Researcher: An arginine just past the end of a helix lies at the heart of this site on a bacterial monooxygenase, and the binder is an antibody Fv.

The target sequence: MTRRVRVLVWHADLGAPEELLETYHQVSRKMAGTAGLLGNELLRSTTEPGTYVLISEWESLAAFRAWDVSDGHLVTVPLRRFRDPRRPGRPFDICEVDAAY

The starting design: VH: EVHLVESGGALVKPGGSLKLSCAASGFTSKILAMSWVRQTPDKRLEWVATIWYDGSYKYYPDSVKGQFTISRDNAKNTLYLQMSSLKSEDTAMYYCSIEDFYDKRYWGQGTSVTVSS VL: DVLMTQTPLSLPVSLGDQASISCKSSQSVFFSLNGNTVEWYLQKPGQSPKLLVYKTSKRASGVPDRFSGSGSGTDFTLKISRVEAEDLGTYYCFQQLWLILAFGGGTKLEIK

The two are predicted to dock like this:
């Protein structure tokens, strides 16, 4: 059974929320049509000021990993300045969708 | 071409203080984070500090927390390590290391710190 | 903190032998977005450490193809298919959990 995958990446606006949002739009438009990518969202935390989560959804873990090790992932480099430095060990998680309604 | 040049290493008595510098030049991509790593006389490599590119966040292992302070001067593109209350176990070759936005990591040549009576 | 356990600590070989060095992380080192979490370094006597392998299995520029890295999860291996005299030195595995760095204890490769 192939499960969909959601990849969560924590970001911090670092005092520049408009720049983070602009960068997200630029990167997401370039990501359009990526094999196995089902979509993505940028979420703003309501409880942790300045914190955002970029959630992408993939057809499978294999699809995500194929993209992640390819040069295609370099499209996301402009977002790296915003990865959440308050999470120095692991600013992401890779989750299989175990259940959904 | 990228150059990282450490300086400021010296012989210091126990309890003393020392400030190391790392001058960075030749980068064509933006710097993501900067770190200090030391190699002790038994050849073990130990991470001692990381600073986020804008200086806003600093990270240390428990072994040096409260003793070392990492900082940077963005105008000079220079990384610093302030060391205080030095002990013999702080004797090491200190390397600076820089990661750019493309996950490429660069290393300097090191500067030697000796703490002895 | 992340712990990297490297074995063996000393590896005596004859020229032409295959050598294998193991590194085990206390935490799973699955890739962030591009997988720059495990690297291998060689320090030759009197020199600074030099990068051999990054992203677990990719050779750095100028590194001979007799060096190969592999592994996933917590277990990683560096292999040298035919050891040459210039390979003498201490090998380190390195893990980066983004802003947190960790090194293995080192493996001294000794030519008999």

How should I read the results?

Modeller: Every structure and every effect on binding here is computed, not measured. H: and L: mark the antibody's heavy and light chains, and unprefixed residues are the target's. Numbering runs sequentially along each chain. Each variant is compared with the incumbent, the best design so far.

Researcher: What about H:Trp52 to Asn, in CDR-H2? The tryptophan rests against Arg81 and Pro85.

Modeller: That is expected to hurt badly. No reliable pose emerges, possibly because a small amide cannot replace the ring's broad surface.

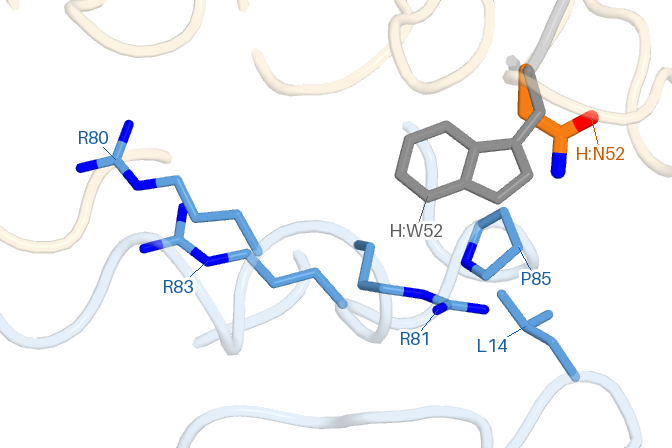
H:Trp52 to Asn, laid onto the earlier pose near Arg81 and Pro85, with the old side chain gray, the new one orange and target residues blue. The close-ups each come from a single predicted structure, whose polar contacts are dashed; only those that persist from model to model count as bonds in the text.

Researcher: L:Phe30 in CDR-L1 leans on Arg65. What does L:Phe30 to Val do?

Modeller: It is expected to make little difference, so the incumbent stays. Valine meets Phe64, Phe92 and Ile94, and L:Phe31 gains a backbone hydrogen bond to Asp68, while L:Leu33 loses Phe64. The gains and losses seem to cancel.

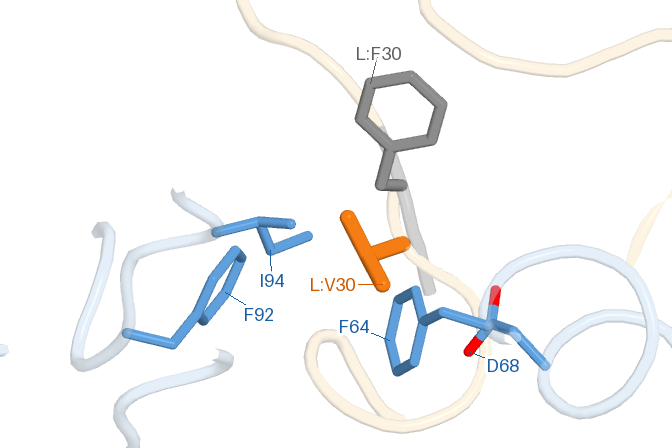
L:Phe30 to Val with Phe64, Phe92 and Ile94, the old binder laid onto the new pose.

Researcher: And H:Tyr59 to Arg? This CDR-H2 tyrosine hydrogen-bonds to the Pro85 backbone and touches Pro88.

Modeller: Expect it to hurt a great deal. The binder has no dependable placement, and a positive charge probably sits poorly beside Arg86 and Arg87.

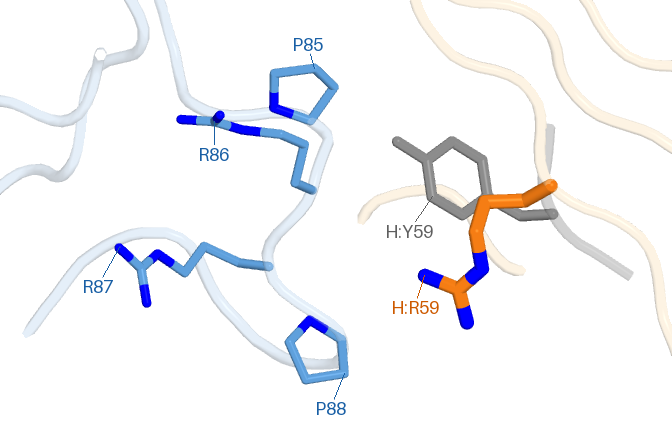
H:Tyr59 to Arg beside Pro85, Arg86, Arg87 and Pro88.

Researcher: Nearby, H:Tyr57 covers Pro85 and Arg86. How does H:Tyr57 to Gly fare?

Modeller: The swap is expected to hurt, and the pose becomes uncertain. Glycine presumably leaves that stretch of the target's loop uncovered.

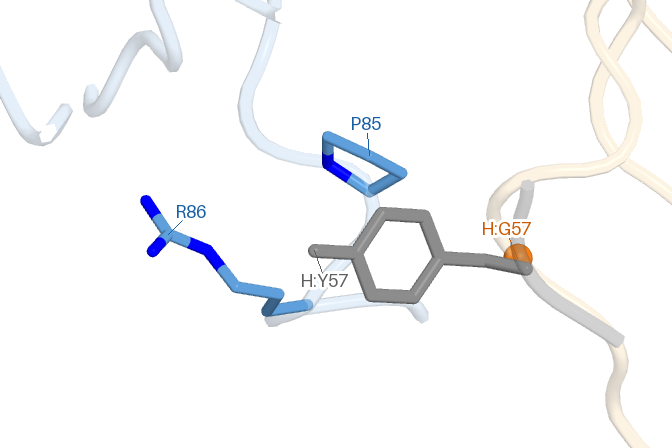
H:Tyr57 to Gly, laid onto the earlier pose by Pro85 and Arg86.

Researcher: In CDR-L3, L:Leu99 touches Pro88 and shares a backbone-to-backbone hydrogen bond with it. What of L:Leu99 to Phe?

Modeller: It is expected to hurt severely. No convincing complex forms, perhaps because the rigid ring fits poorly where the backbones must approach closely.

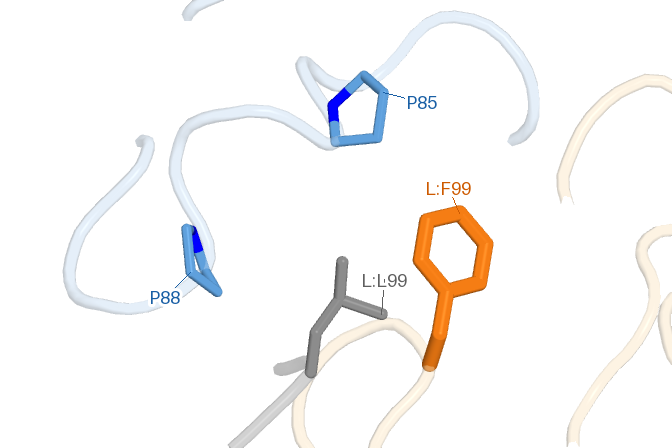
L:Leu99 to Phe near Pro85 and Pro88.

Researcher: L:Leu33, in CDR-L1, nestles against Val9, Phe64 and Arg83. Suppose we take L:Leu33 to Ile.

Modeller: That one is expected to hurt. Isoleucine touches Phe92 and Ile94 instead. It is similarly hydrophobic, so its branching near the backbone is the likely problem.

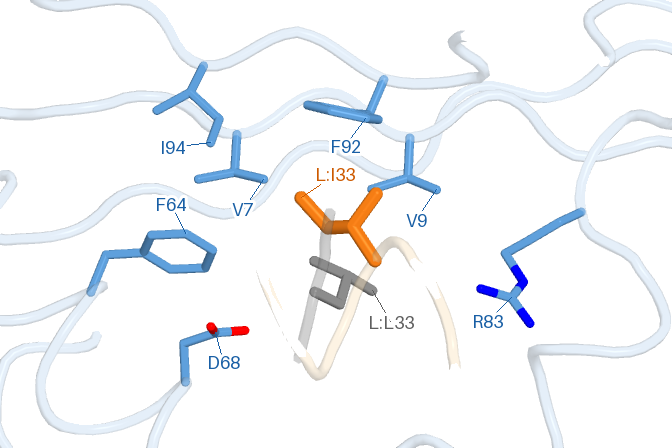
L:Leu33 to Ile among Val9, Phe64, Arg83, Phe92 and Ile94.

Researcher: What about H:Tyr57 to Asp, replacing the ring over Pro85 and Arg86?

Modeller: This is expected to hurt heavily, with no trustworthy pose. Aspartate could in principle pair with Arg86, but together with glycine it suggests that this position needs the ring's surface.

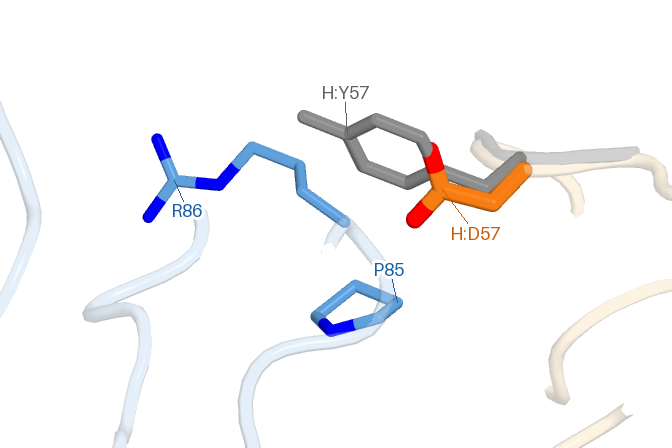
H:Tyr57 to Asp, laid onto the earlier pose by Pro85 and Arg86.

Researcher: And L:Phe30 to Ser, at the Arg65 contact?

Modeller: Essentially no change is expected, and the swap is not kept. Serine only grazes Arg65 and Asp68. L:Ser32 gains hydrogen bonds to Asp68 and the L:Leu33 backbone bonds to Arg83, while L:Trp98 loses some of its loop contacts. As with valine, the ring looks dispensable.

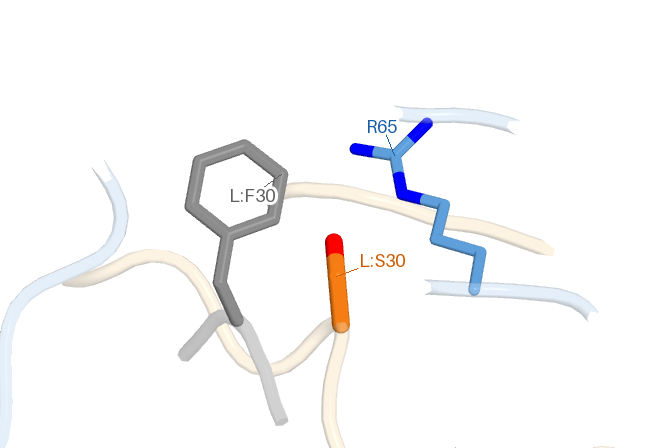
L:Phe30 to Ser next to Arg65.

Researcher: How about H:Trp52 to Thr, where the ring meets Arg81 and Pro85?

Modeller: The expected effect is about neutral, so the incumbent holds. Threonine makes no lasting contact and the pose moves: H:Tyr53 leaves Arg81, while L:Phe31 picks up Asp68 and His73. Losing the ring therefore cannot alone account for the asparagine result, and the contacts don't explain the difference.

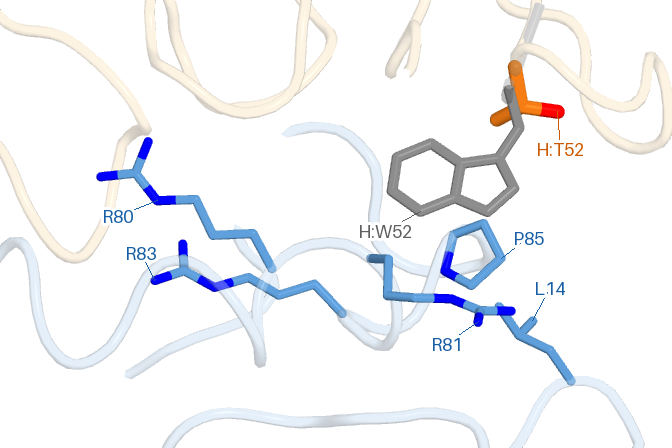
H:Trp52 to Thr near Arg81, Arg83 and Pro85.

Researcher: What happens with L:Leu99 to Ile, at the contact and backbone bond with Pro88?

Modeller: It is expected to hurt. Isoleucine still touches Pro88, but the backbone bond goes, and L:Ile100 loses Pro88 too. The branching probably disturbs how the loops meet.

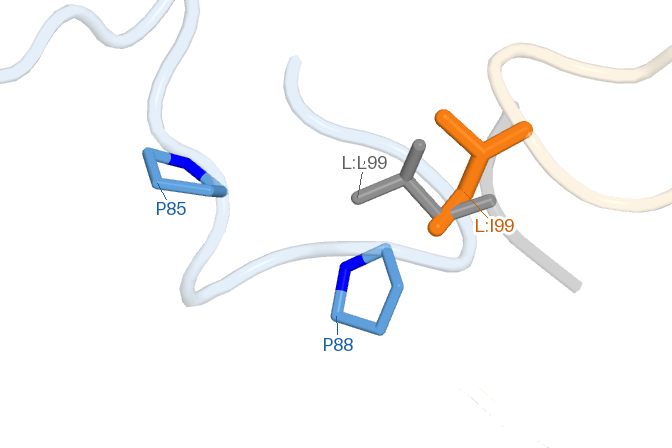
L:Leu99 to Ile near Pro85 and Pro88.

Researcher: Consider L:Leu33 to Asn, against Val9, Phe64 and Arg83.

Modeller: Expect that to hurt sharply; the binder finds no credible position. Asparagine resembles leucine in shape, but a polar amide is probably costly to bury on this hydrophobic patch.

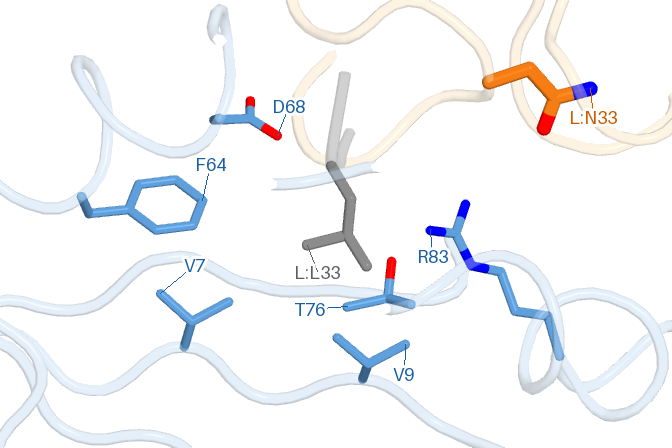
L:Leu33 to Asn, laid onto the earlier pose near Val9, Phe64 and Arg83.

Researcher: And L:Leu99 to Trp, again at the Pro88 contact?

Modeller: It is expected to hurt greatly, and the placement is unreliable. With phenylalanine and isoleucine, this suggests a spot sensitive to both bulk and shape.

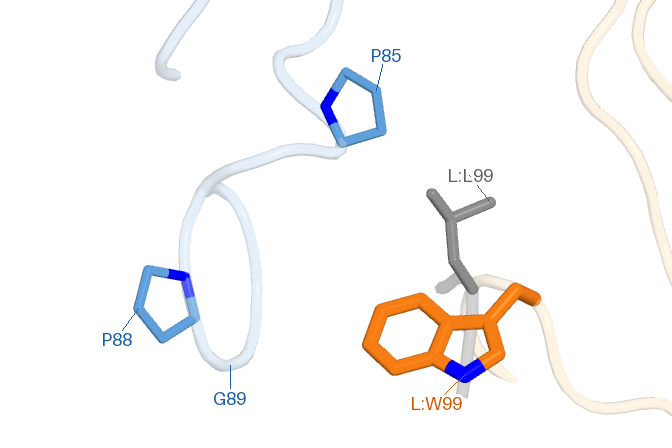
L:Leu99 to Trp near Pro85, Pro88 and Gly89.

Researcher: L:Ser32 in CDR-L1 touches Phe92. What does L:Ser32 to Gly give?

Modeller: A wash is expected, leaving the incumbent in place. The glycine backbone hydrogen-bonds to Asp68 and Arg83, and L:Gln27 bonds to Arg90, but L:Trp98 loses Asp84, Pro85 and Arg87. Backbone alone appears to suffice here.

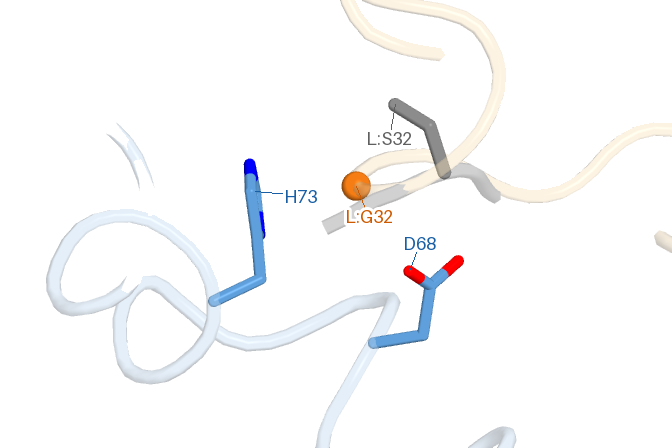
L:Ser32 to Gly by Asp68 and His73, the old binder laid onto the new pose.

Researcher: In the same loop, L:Asn34 rests against His73. What about L:Asn34 to Asp?

Modeller: That is expected to help substantially, and the variant becomes the incumbent. The pose shifts, and the aspartate forms a salt bridge with Arg90 and touches Phe92. L:Gln27 also bonds to Arg90, H:Glu99 pairs with Arg80 and H:Leu32 touches it, although some contacts go, including the H:Phe101 backbone bond to Arg80. The new charge likely suits this arginine-rich surface, with the repositioning perhaps sharing the credit.

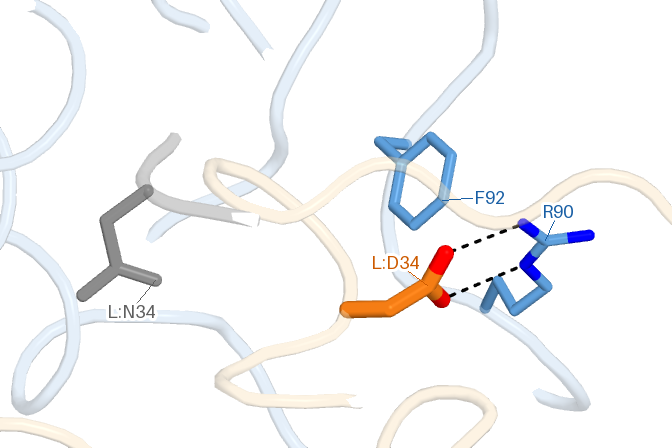
L:Asn34 to Asp with Arg90 and Phe92, the old binder laid onto the new pose.

Researcher: L:Leu33 now lies against Val7, Phe64, Phe92 and Ile94, its backbone bonded to Arg83. How does L:Leu33 to Ile fare in this setting?

Modeller: Here it is expected to hurt a lot. Isoleucine keeps the backbone bond but, of the hydrophobic partners, only Phe92. H:Leu32 loses Arg80, and H:Tyr53 loses its bond to the Arg81 backbone. Leucine's shape seems to matter in both poses.

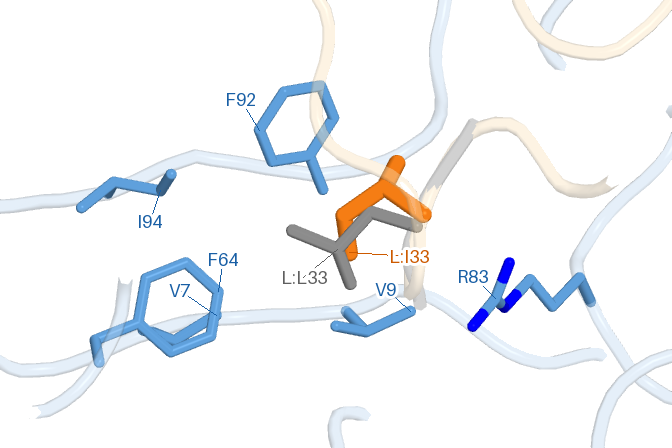
L:Leu33 to Ile among Val7, Phe64, Arg83, Phe92 and Ile94.

Researcher: In the incumbent, L:Ser32 touches Trp67 and His73, bonds to Asp68 through its hydroxyl, and to Asp68 and Arg83 through its backbone. What of L:Ser32 to Ile?

Modeller: The swap is expected to hurt considerably, and no firm pose remains. Glycine was tolerated in the earlier design, so crowding against the helix is a likelier cause than the missing hydroxyl.

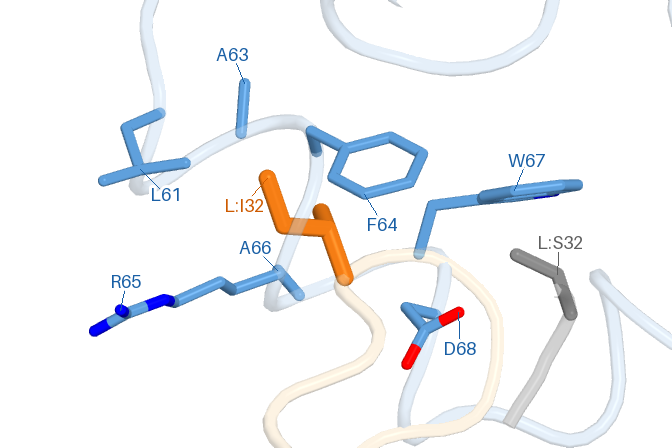
L:Ser32 to Ile, laid onto the earlier pose near Phe64, Trp67 and Asp68.

Researcher: H:Asp103 in CDR-H3 lies against Arg80 and forms a salt bridge with it. What about H:Asp103 to Asn?

Modeller: It is expected to help, and this variant takes over as the incumbent. Asparagine hydrogen-bonds to Arg80. H:Glu99 loses its own salt bridge there, while L:Lys55 gains one with Asp71. A neutral partner may let the loops settle better, but the contacts don't fully explain the gain.

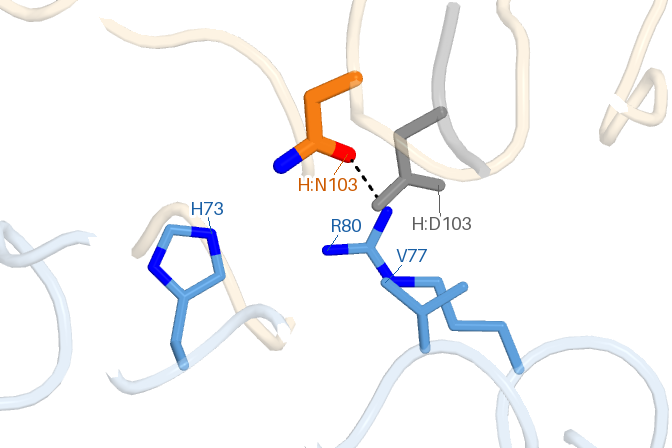
H:Asp103 to Asn near His73, Val77 and Arg80.

Researcher: Which design comes out best overall?

Modeller: The one carrying L:Asn34 to Asp and H:Asp103 to Asn. It is predicted to bind far better than the starting design, with a confidently modelled interface.

Its sequence: VH: EVHLVESGGALVKPGGSLKLSCAASGFTSKILAMSWVRQTPDKRLEWVATIWYDGSYKYYPDSVKGQFTISRDNAKNTLYLQMSSLKSEDTAMYYCSIEDFYNKRYWGQGTSVTVSS VL: DVLMTQTPLSLPVSLGDQASISCKSSQSVFFSLDGNTVEWYLQKPGQSPKLLVYKTSKRASGVPDRFSGSGSGTDFTLKISRVEAEDLGTYYCFQQLWLILAFGGGTKLEIK

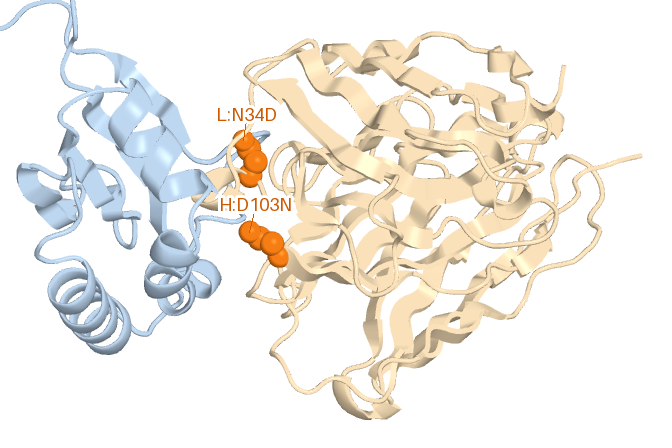
The whole final complex, target pale blue and binder pale orange, with side chains that differ from the start as orange spheres.

Researcher: So what does this target want from a binder?

Modeller: The predictions favor an interface centred on CDR-L1: leucine at L:33 for the hydrophobic patch of Val7, Phe64, Phe92 and Ile94, a small residue at L:32 beside Asp68, and aspartate at L:34 for Arg90. Acid is not preferred everywhere, since Arg80 does better with a neutral amide at H:103.

They also favor tyrosine at H:57 over Pro85 and Arg86. Tyrosine at H:59 and leucine at L:99 are worth keeping, though their evidence comes from the starting pose. L:30 tolerates smaller residues, and H:52 accepts threonine but not asparagine. The things to avoid are isoleucine or a polar amide at L:33, bulk at L:32, rings or early branching at L:99, arginine at H:59, and glycine or aspartate in place of the ring at H:57.